# Antibody Fv variants against a Bacillota mRNA interferase

Target, an mRNA interferase from Bacillota: MMIKRGDVYYADLAGVKGSEQGGIRPVVVVQNDKGNRYSKTIIVAPISKKMSKPPIPTHVIFSNSALSYVSMILCEQLRTIDKSRLGQWICTLDKKTMEKIDHAIMVSLSL

Starting Fv, numbered sequentially along each chain: VH: QITLKESGPTLVKPTQTLTLTCTVSGFDLAMYQIHWIRQPPGKALEWLGVIPSEEYKHYNAAFMSRLTITKDNSKNQVVLTMNNMDPVDTATYYCARPKTVSLPELYWGQGTLVTVSS VL: DIQMTQSPSSLSASVGDRVTITCKASQDIYSYVAWYQQKPGKAPKLLIYDATSRQTGVPDRFSGSGYGTDFTFTISSLQPEDIATYFCQQYRHVLSTFGQGTKLEIK

All structures and binding outcomes here are computed predictions, not measurements.

## Design 1

Q: Is it correct to say that combining heavy K to T at position 57, heavy S to P at position 102 and light Y to F at position 30 outperforms the start in predicted binding?

A: No; it is predicted to underperform by far, and the start remains the running best. Originally, heavy K57 makes a backbone hydrogen bond to target S68, heavy S102 rests against target S84, and light Y30 meets target M2. The variant cannot be placed reliably on the target, so its contacts are unknown and no single mutation can be blamed.

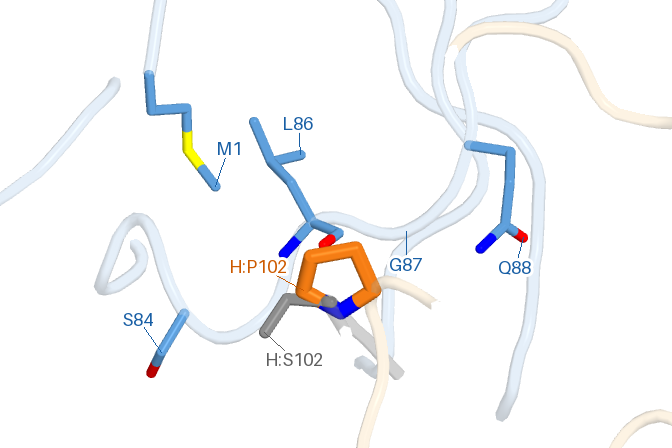
Heavy S to P at position 102, overlaid on the starting pose, with the old side chain gray, the new one orange and target residues including S84, L86 and G87 blue. The close-ups each come from a single predicted structure, whose polar contacts are dashed; only those that persist from model to model count as bonds in the text.

## Design 2

Q: Would light R to Y at position 92 be expected to outcompete the running best?

A: No, it is expected to lose heavily. Light R92 lies against target W89, and their backbones share a hydrogen bond. With tyrosine, no dependable binding arrangement emerges, so contacts cannot explain the loss.

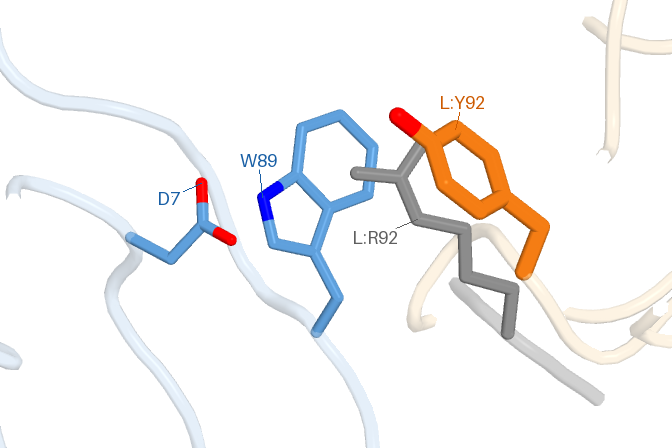
Light R to Y at position 92, overlaid on the starting pose, with target D7 and W89.

## Design 3

Q: With heavy Q to M at position 33 and heavy Y to W at position 56, is predicted binding better, worse or the same?

A: Better, and both mutations join the running best. Heavy position 33 trades a hydrogen bond to target Q88 for packing against target Y10, and light V94 also loses touch with target Q88. At heavy position 56, tryptophan gives up a hydrogen bond to target S71, keeps target Y10, P26 and L67, and adds S48, K49 and Y69. Broader nonpolar contact may outweigh the lost bonds, though neither mutation is tested alone.

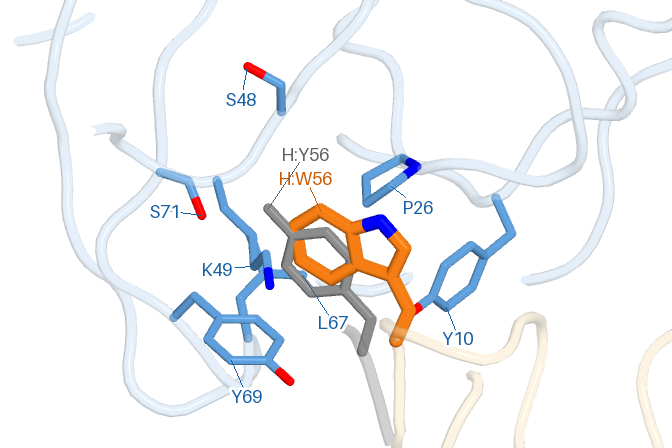
Heavy Y to W at position 56, with target Y10, P26, S48, K49, L67, Y69 and S71.

## Design 4

Q: Is it correct to say that light Y to R at position 32 outperforms the running best?

A: Yes; it is predicted to bind better and is carried forward. Light Y32 only grazes target M1 and M2, whereas arginine settles against M1. Its long, flexible side chain may reach the target's N-terminus more easily from CDR-L1.

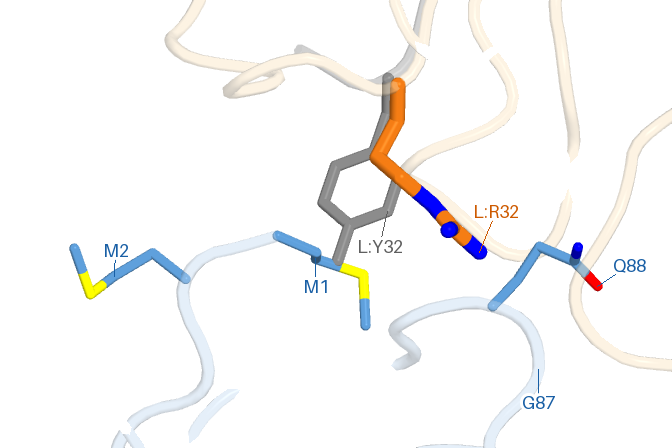
Light Y to R at position 32, with target M1, M2, G87 and Q88.

## Design 5

Q: Would heavy V to Y at position 101 outcompete the running best?

A: No, it is predicted to lose, so valine stays. This CDR-H3 valine sits against target D12 and R85. Tyrosine keeps both and adds target Y10, A11, I24, L86 and G87. More contact need not mean a better fit: the large ring may crowd a site suited to a compact side chain.

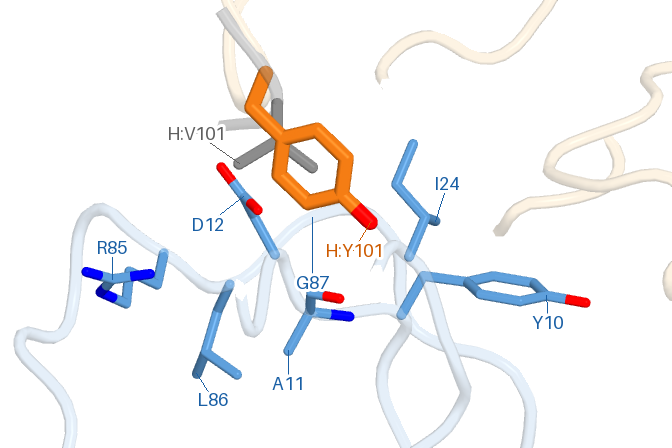
Heavy V to Y at position 101, with target residues including Y10, D12, I24 and R85.

## Design 6

Q: Is heavy S to P at position 102, on its own, better, worse or the same as the running best?

A: Worse in predicted binding, so it is dropped. Both residues touch target S84, and the variant even gains contacts elsewhere, including backbone hydrogen bonds from heavy W56 to target Y10 and heavy K57 to target S68. These do not explain the decline, though proline may restrict CDR-H3 unfavorably.

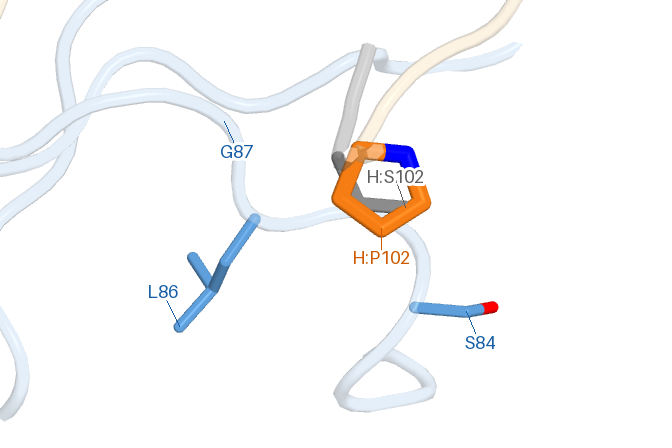
Heavy S to P at position 102, with target S84, L86 and G87.

## Design 7

Q: Is it correct to say that light R to M at position 92 outperforms the running best?

A: No; modelled binding is far worse, and arginine stays. Methionine still lies against target W89 but loses the hydrogen bond to target Y9 and the backbone pairing with W89. Heavy W56 also parts from target Y10, and light V94 from target I90, suggesting that the disturbance spreads beyond this position.

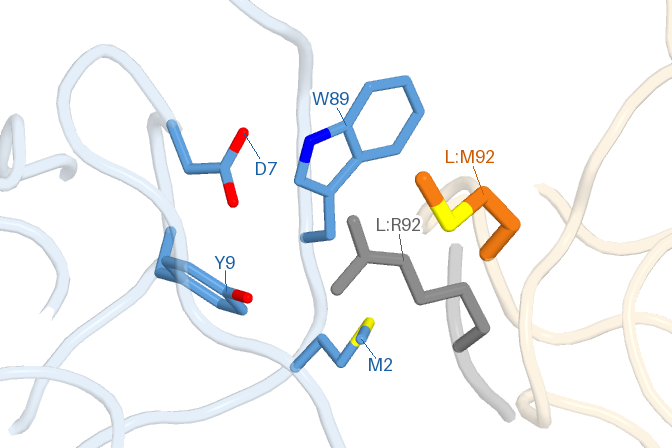
Light R to M at position 92, with target M2, D7, Y9 and W89.

## Design 8

Q: Would heavy S to M at position 102 outcompete the running best?

A: No, it is expected to lose, and serine remains. Either residue rests on target S84, so the contacts give no clear reason. The longer, greasier side chain finds no new partner, which may make a small polar residue preferable here.

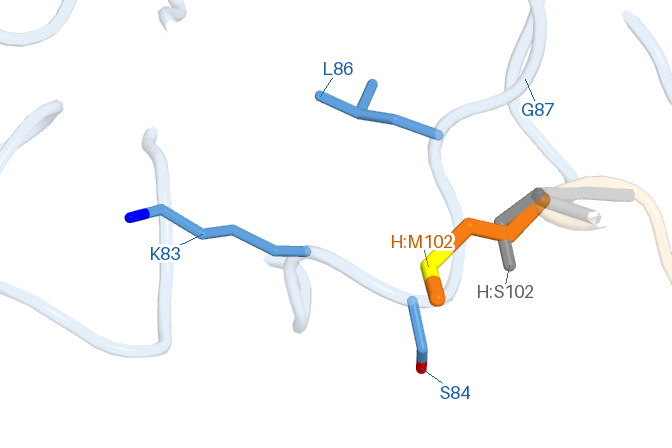
Heavy S to M at position 102, with target K83, S84, L86 and G87.

## Design 9

Q: Is light R to T at position 32 better, worse or the same for predicted binding?

A: About the same, so the running best keeps arginine. The shorter threonine loses target M1 and finds no lasting replacement, while heavy K57 gains a backbone hydrogen bond to target S68. Reaching M1 from this position therefore seems dispensable, and the gain in design 4 may owe something to removing tyrosine.

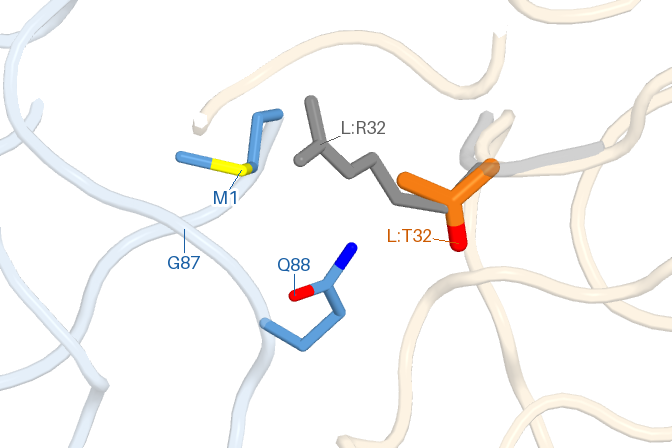
Light R to T at position 32, with target M1, G87 and Q88.

## Design 10

Q: Is it correct to say that heavy W to E at position 56 outperforms the running best?

A: No; it is predicted to underperform, and tryptophan stays. Glutamate keeps target Y10 and L67 and adds hydrogen bonds to target S68, but loses P26, I47, S48 and Y69. New polar bonds apparently cannot replace a broad ring on this partly nonpolar patch.

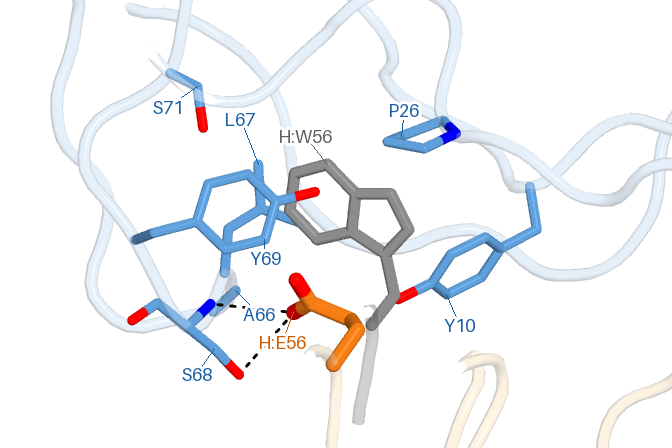
Heavy W to E at position 56, with target residues including Y10, P26, L67, S68 and Y69.

## Design 11

Q: Would heavy E to W at position 55, together with heavy V to E at position 101, outcompete the running best?

A: No, the pair is predicted to lose and is set aside. Heavy W55 leans on target K49 and Y69, which glutamate only brushed. Heavy E101 exchanges target R85 for I24 and remains beside target D12. Repulsion between these two acidic residues is plausible, but the mutations' effects cannot be separated.

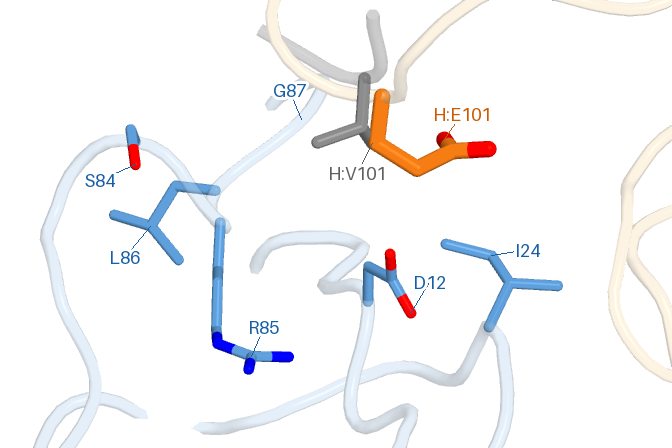
Heavy V to E at position 101, with target residues including D12, I24 and R85.

## Design 12

Q: Is light H to Y at position 93 better, worse or the same as the running best?

A: Worse in computed binding, so histidine stays. Both rings contact target W89, but only histidine hydrogen-bonds to the backbone of target I90. Neighboring light V94 also loses its contact with I90. Gains at heavy positions 55, 56 and 101 seem unable to offset the poorer fit along this target strand.

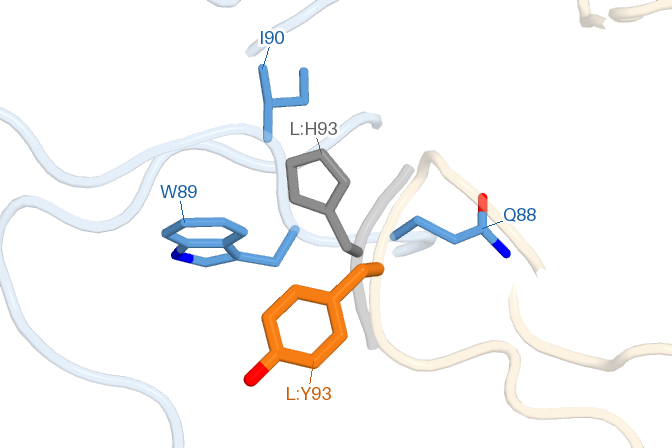
Light H to Y at position 93, with target Q88, W89 and I90.

## Design 13

Q: Is it correct to say that heavy K to T at position 57, on its own, outperforms the running best?

A: Yes; predicted binding improves, and this becomes the running best. Lysine only skims target S68 here, and threonine has no persistent target contact, so contacts do not explain the gain. The branched threonine might help steady CDR-H2. Its benefit was not apparent in design 1, where it came with other mutations.

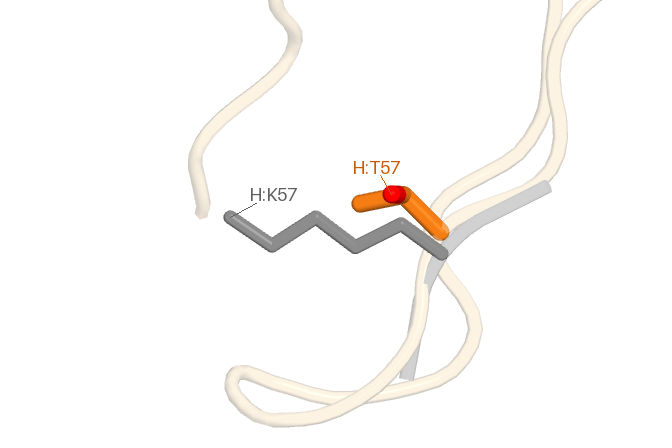
Heavy K to T at position 57, with no target residue close enough to be drawn.

## Design 14

Q: Would heavy W to E at position 56, heavy S to K at position 102 and light Y to P at position 30 together outcompete the running best?

A: No, they are predicted to lose by a wide margin, and none is kept. Heavy position 56 leaves target R25, P26 and S48, its partners in the current model, for L67 and hydrogen bonds to S68. Heavy K102 still touches target S84 but lacks serine's bond to its backbone, and light P30 scarcely reaches target M2. The glutamate was unfavorable alone, and the other losses may add to its cost.

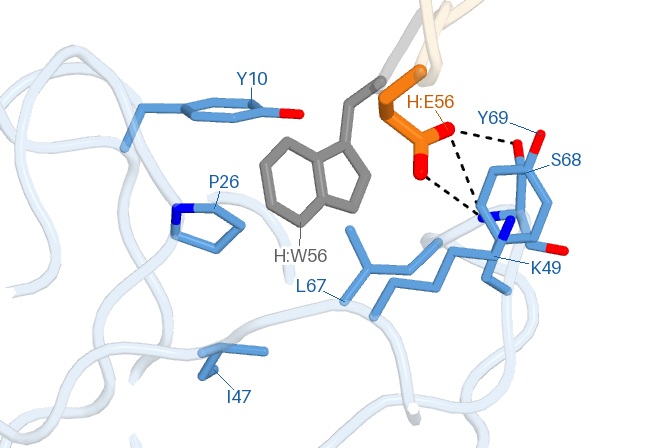
Heavy W to E at position 56, with target residues including P26, L67 and S68.

## Design 15

Q: With heavy M to G at position 31, heavy E to P at position 105 and light R to Y at position 92, is predicted binding better, worse or the same?

A: Better, and all three are carried forward. Heavy G31 gives up target A14 and G23 and only grazes I24, while heavy position 105 has no stable target contact before or after. Light Y92 loses the hydrogen bond to target Y9, keeps both packing and backbone pairing with target W89, and adds target M1.

Elsewhere, heavy E55 and V101 gain backbone hydrogen bonds to target Y69 and Q88, respectively, while heavy M33 leaves target Y10 and heavy S102 loses its bond to target S84. The same tyrosine fared far worse in design 2, so its effect probably depends on the surrounding sequence. No single mutation can take the credit.

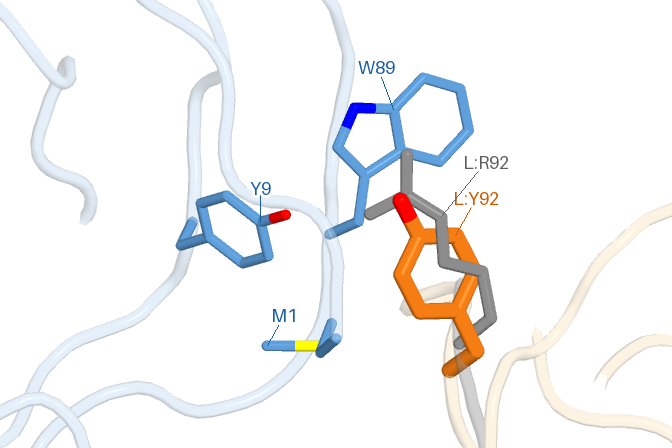
Light R to Y at position 92, with target M1, Y9 and W89.

## Design 16

Q: Is it correct to say that combining heavy G to D at position 31, light Y to F at position 91 and light V to I at position 94 outperforms the running best?

A: No; predicted binding is about on par, so the running best stands. Heavy position 31 still only brushes target I24, as light position 91 does target Q88. Light I94 preserves valine's contacts with target Y10, Q88 and I90 and its backbone bond to W89. Light H93 gains packing against target I90, while light R32 loses bonds to the backbone of target L86 and G87. These peripheral or conservative mutations appear tolerated as a group.

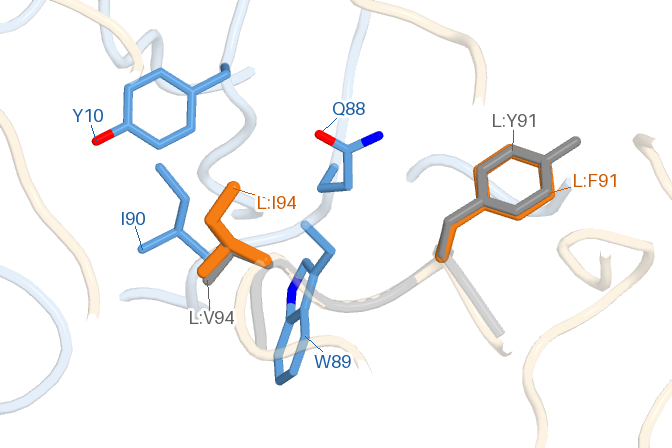
Light V to I at position 94 and Y to F at position 91, with target Y10, Q88, W89 and I90.

## What the predictions favor

The overall best is design 15, predicted to bind far better than the start: VH: QITLKESGPTLVKPTQTLTLTCTVSGFDLAGYMIHWIRQPPGKALEWLGVIPSEEWTHYNAAFMSRLTITKDNSKNQVVLTMNNMDPVDTATYYCARPKTVSLPPLYWGQGTLVTVSS VL: DIQMTQSPSSLSASVGDRVTITCKASQDIYSRVAWYQQKPGKAPKLLIYDATSRQTGVPDRFSGSGYGTDFTFTISSLQPEDIATYFCQQYYHVLSTFGQGTKLEIK

It carries heavy G31, M33, W56, T57 and P105 with light R32 and Y92, and its interface is modelled with confidence.

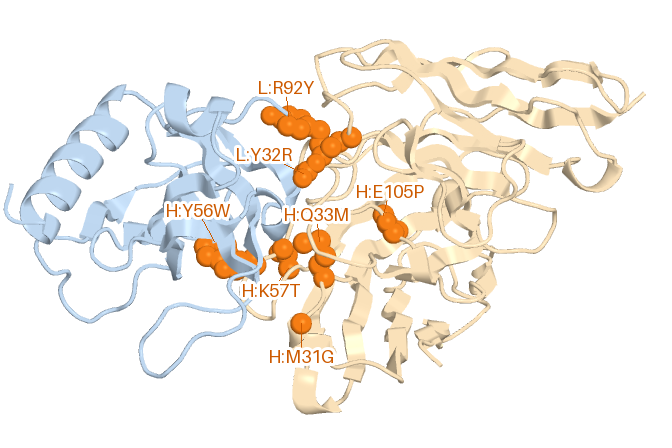
The whole final complex, with the target pale blue, the binder pale orange and side chains that differ from the start as orange spheres.

On the light chain, the predictions favor a CDR-L3 that pairs with the target strand around W89 and I90. Light positions 92 and 94 supply backbone hydrogen bonds, with histidine preferred at 93 and a branched nonpolar residue at 94. Light position 92 accepts arginine or, in a suitable background, tyrosine. At light position 32, arginine and threonine do about equally well.

On the heavy chain, they favor a broad aromatic at position 56, spanning target Y10, P26, L67 and Y69. Heavy P52 and H58 also contact target Y10, though neither is varied. In CDR-H3, compact valine suits position 101 beside target D12 and R85, and small, polar serine suits 102. Threonine helps at heavy position 57 without a steady target contact.

The predictions disfavor glutamate at heavy 56, tyrosine and possibly glutamate at heavy 101, proline or methionine at heavy 102, methionine at light 92 and tyrosine at light 93. Preserving the strand pairing and the aromatic patch appears to matter more than simply adding contacts.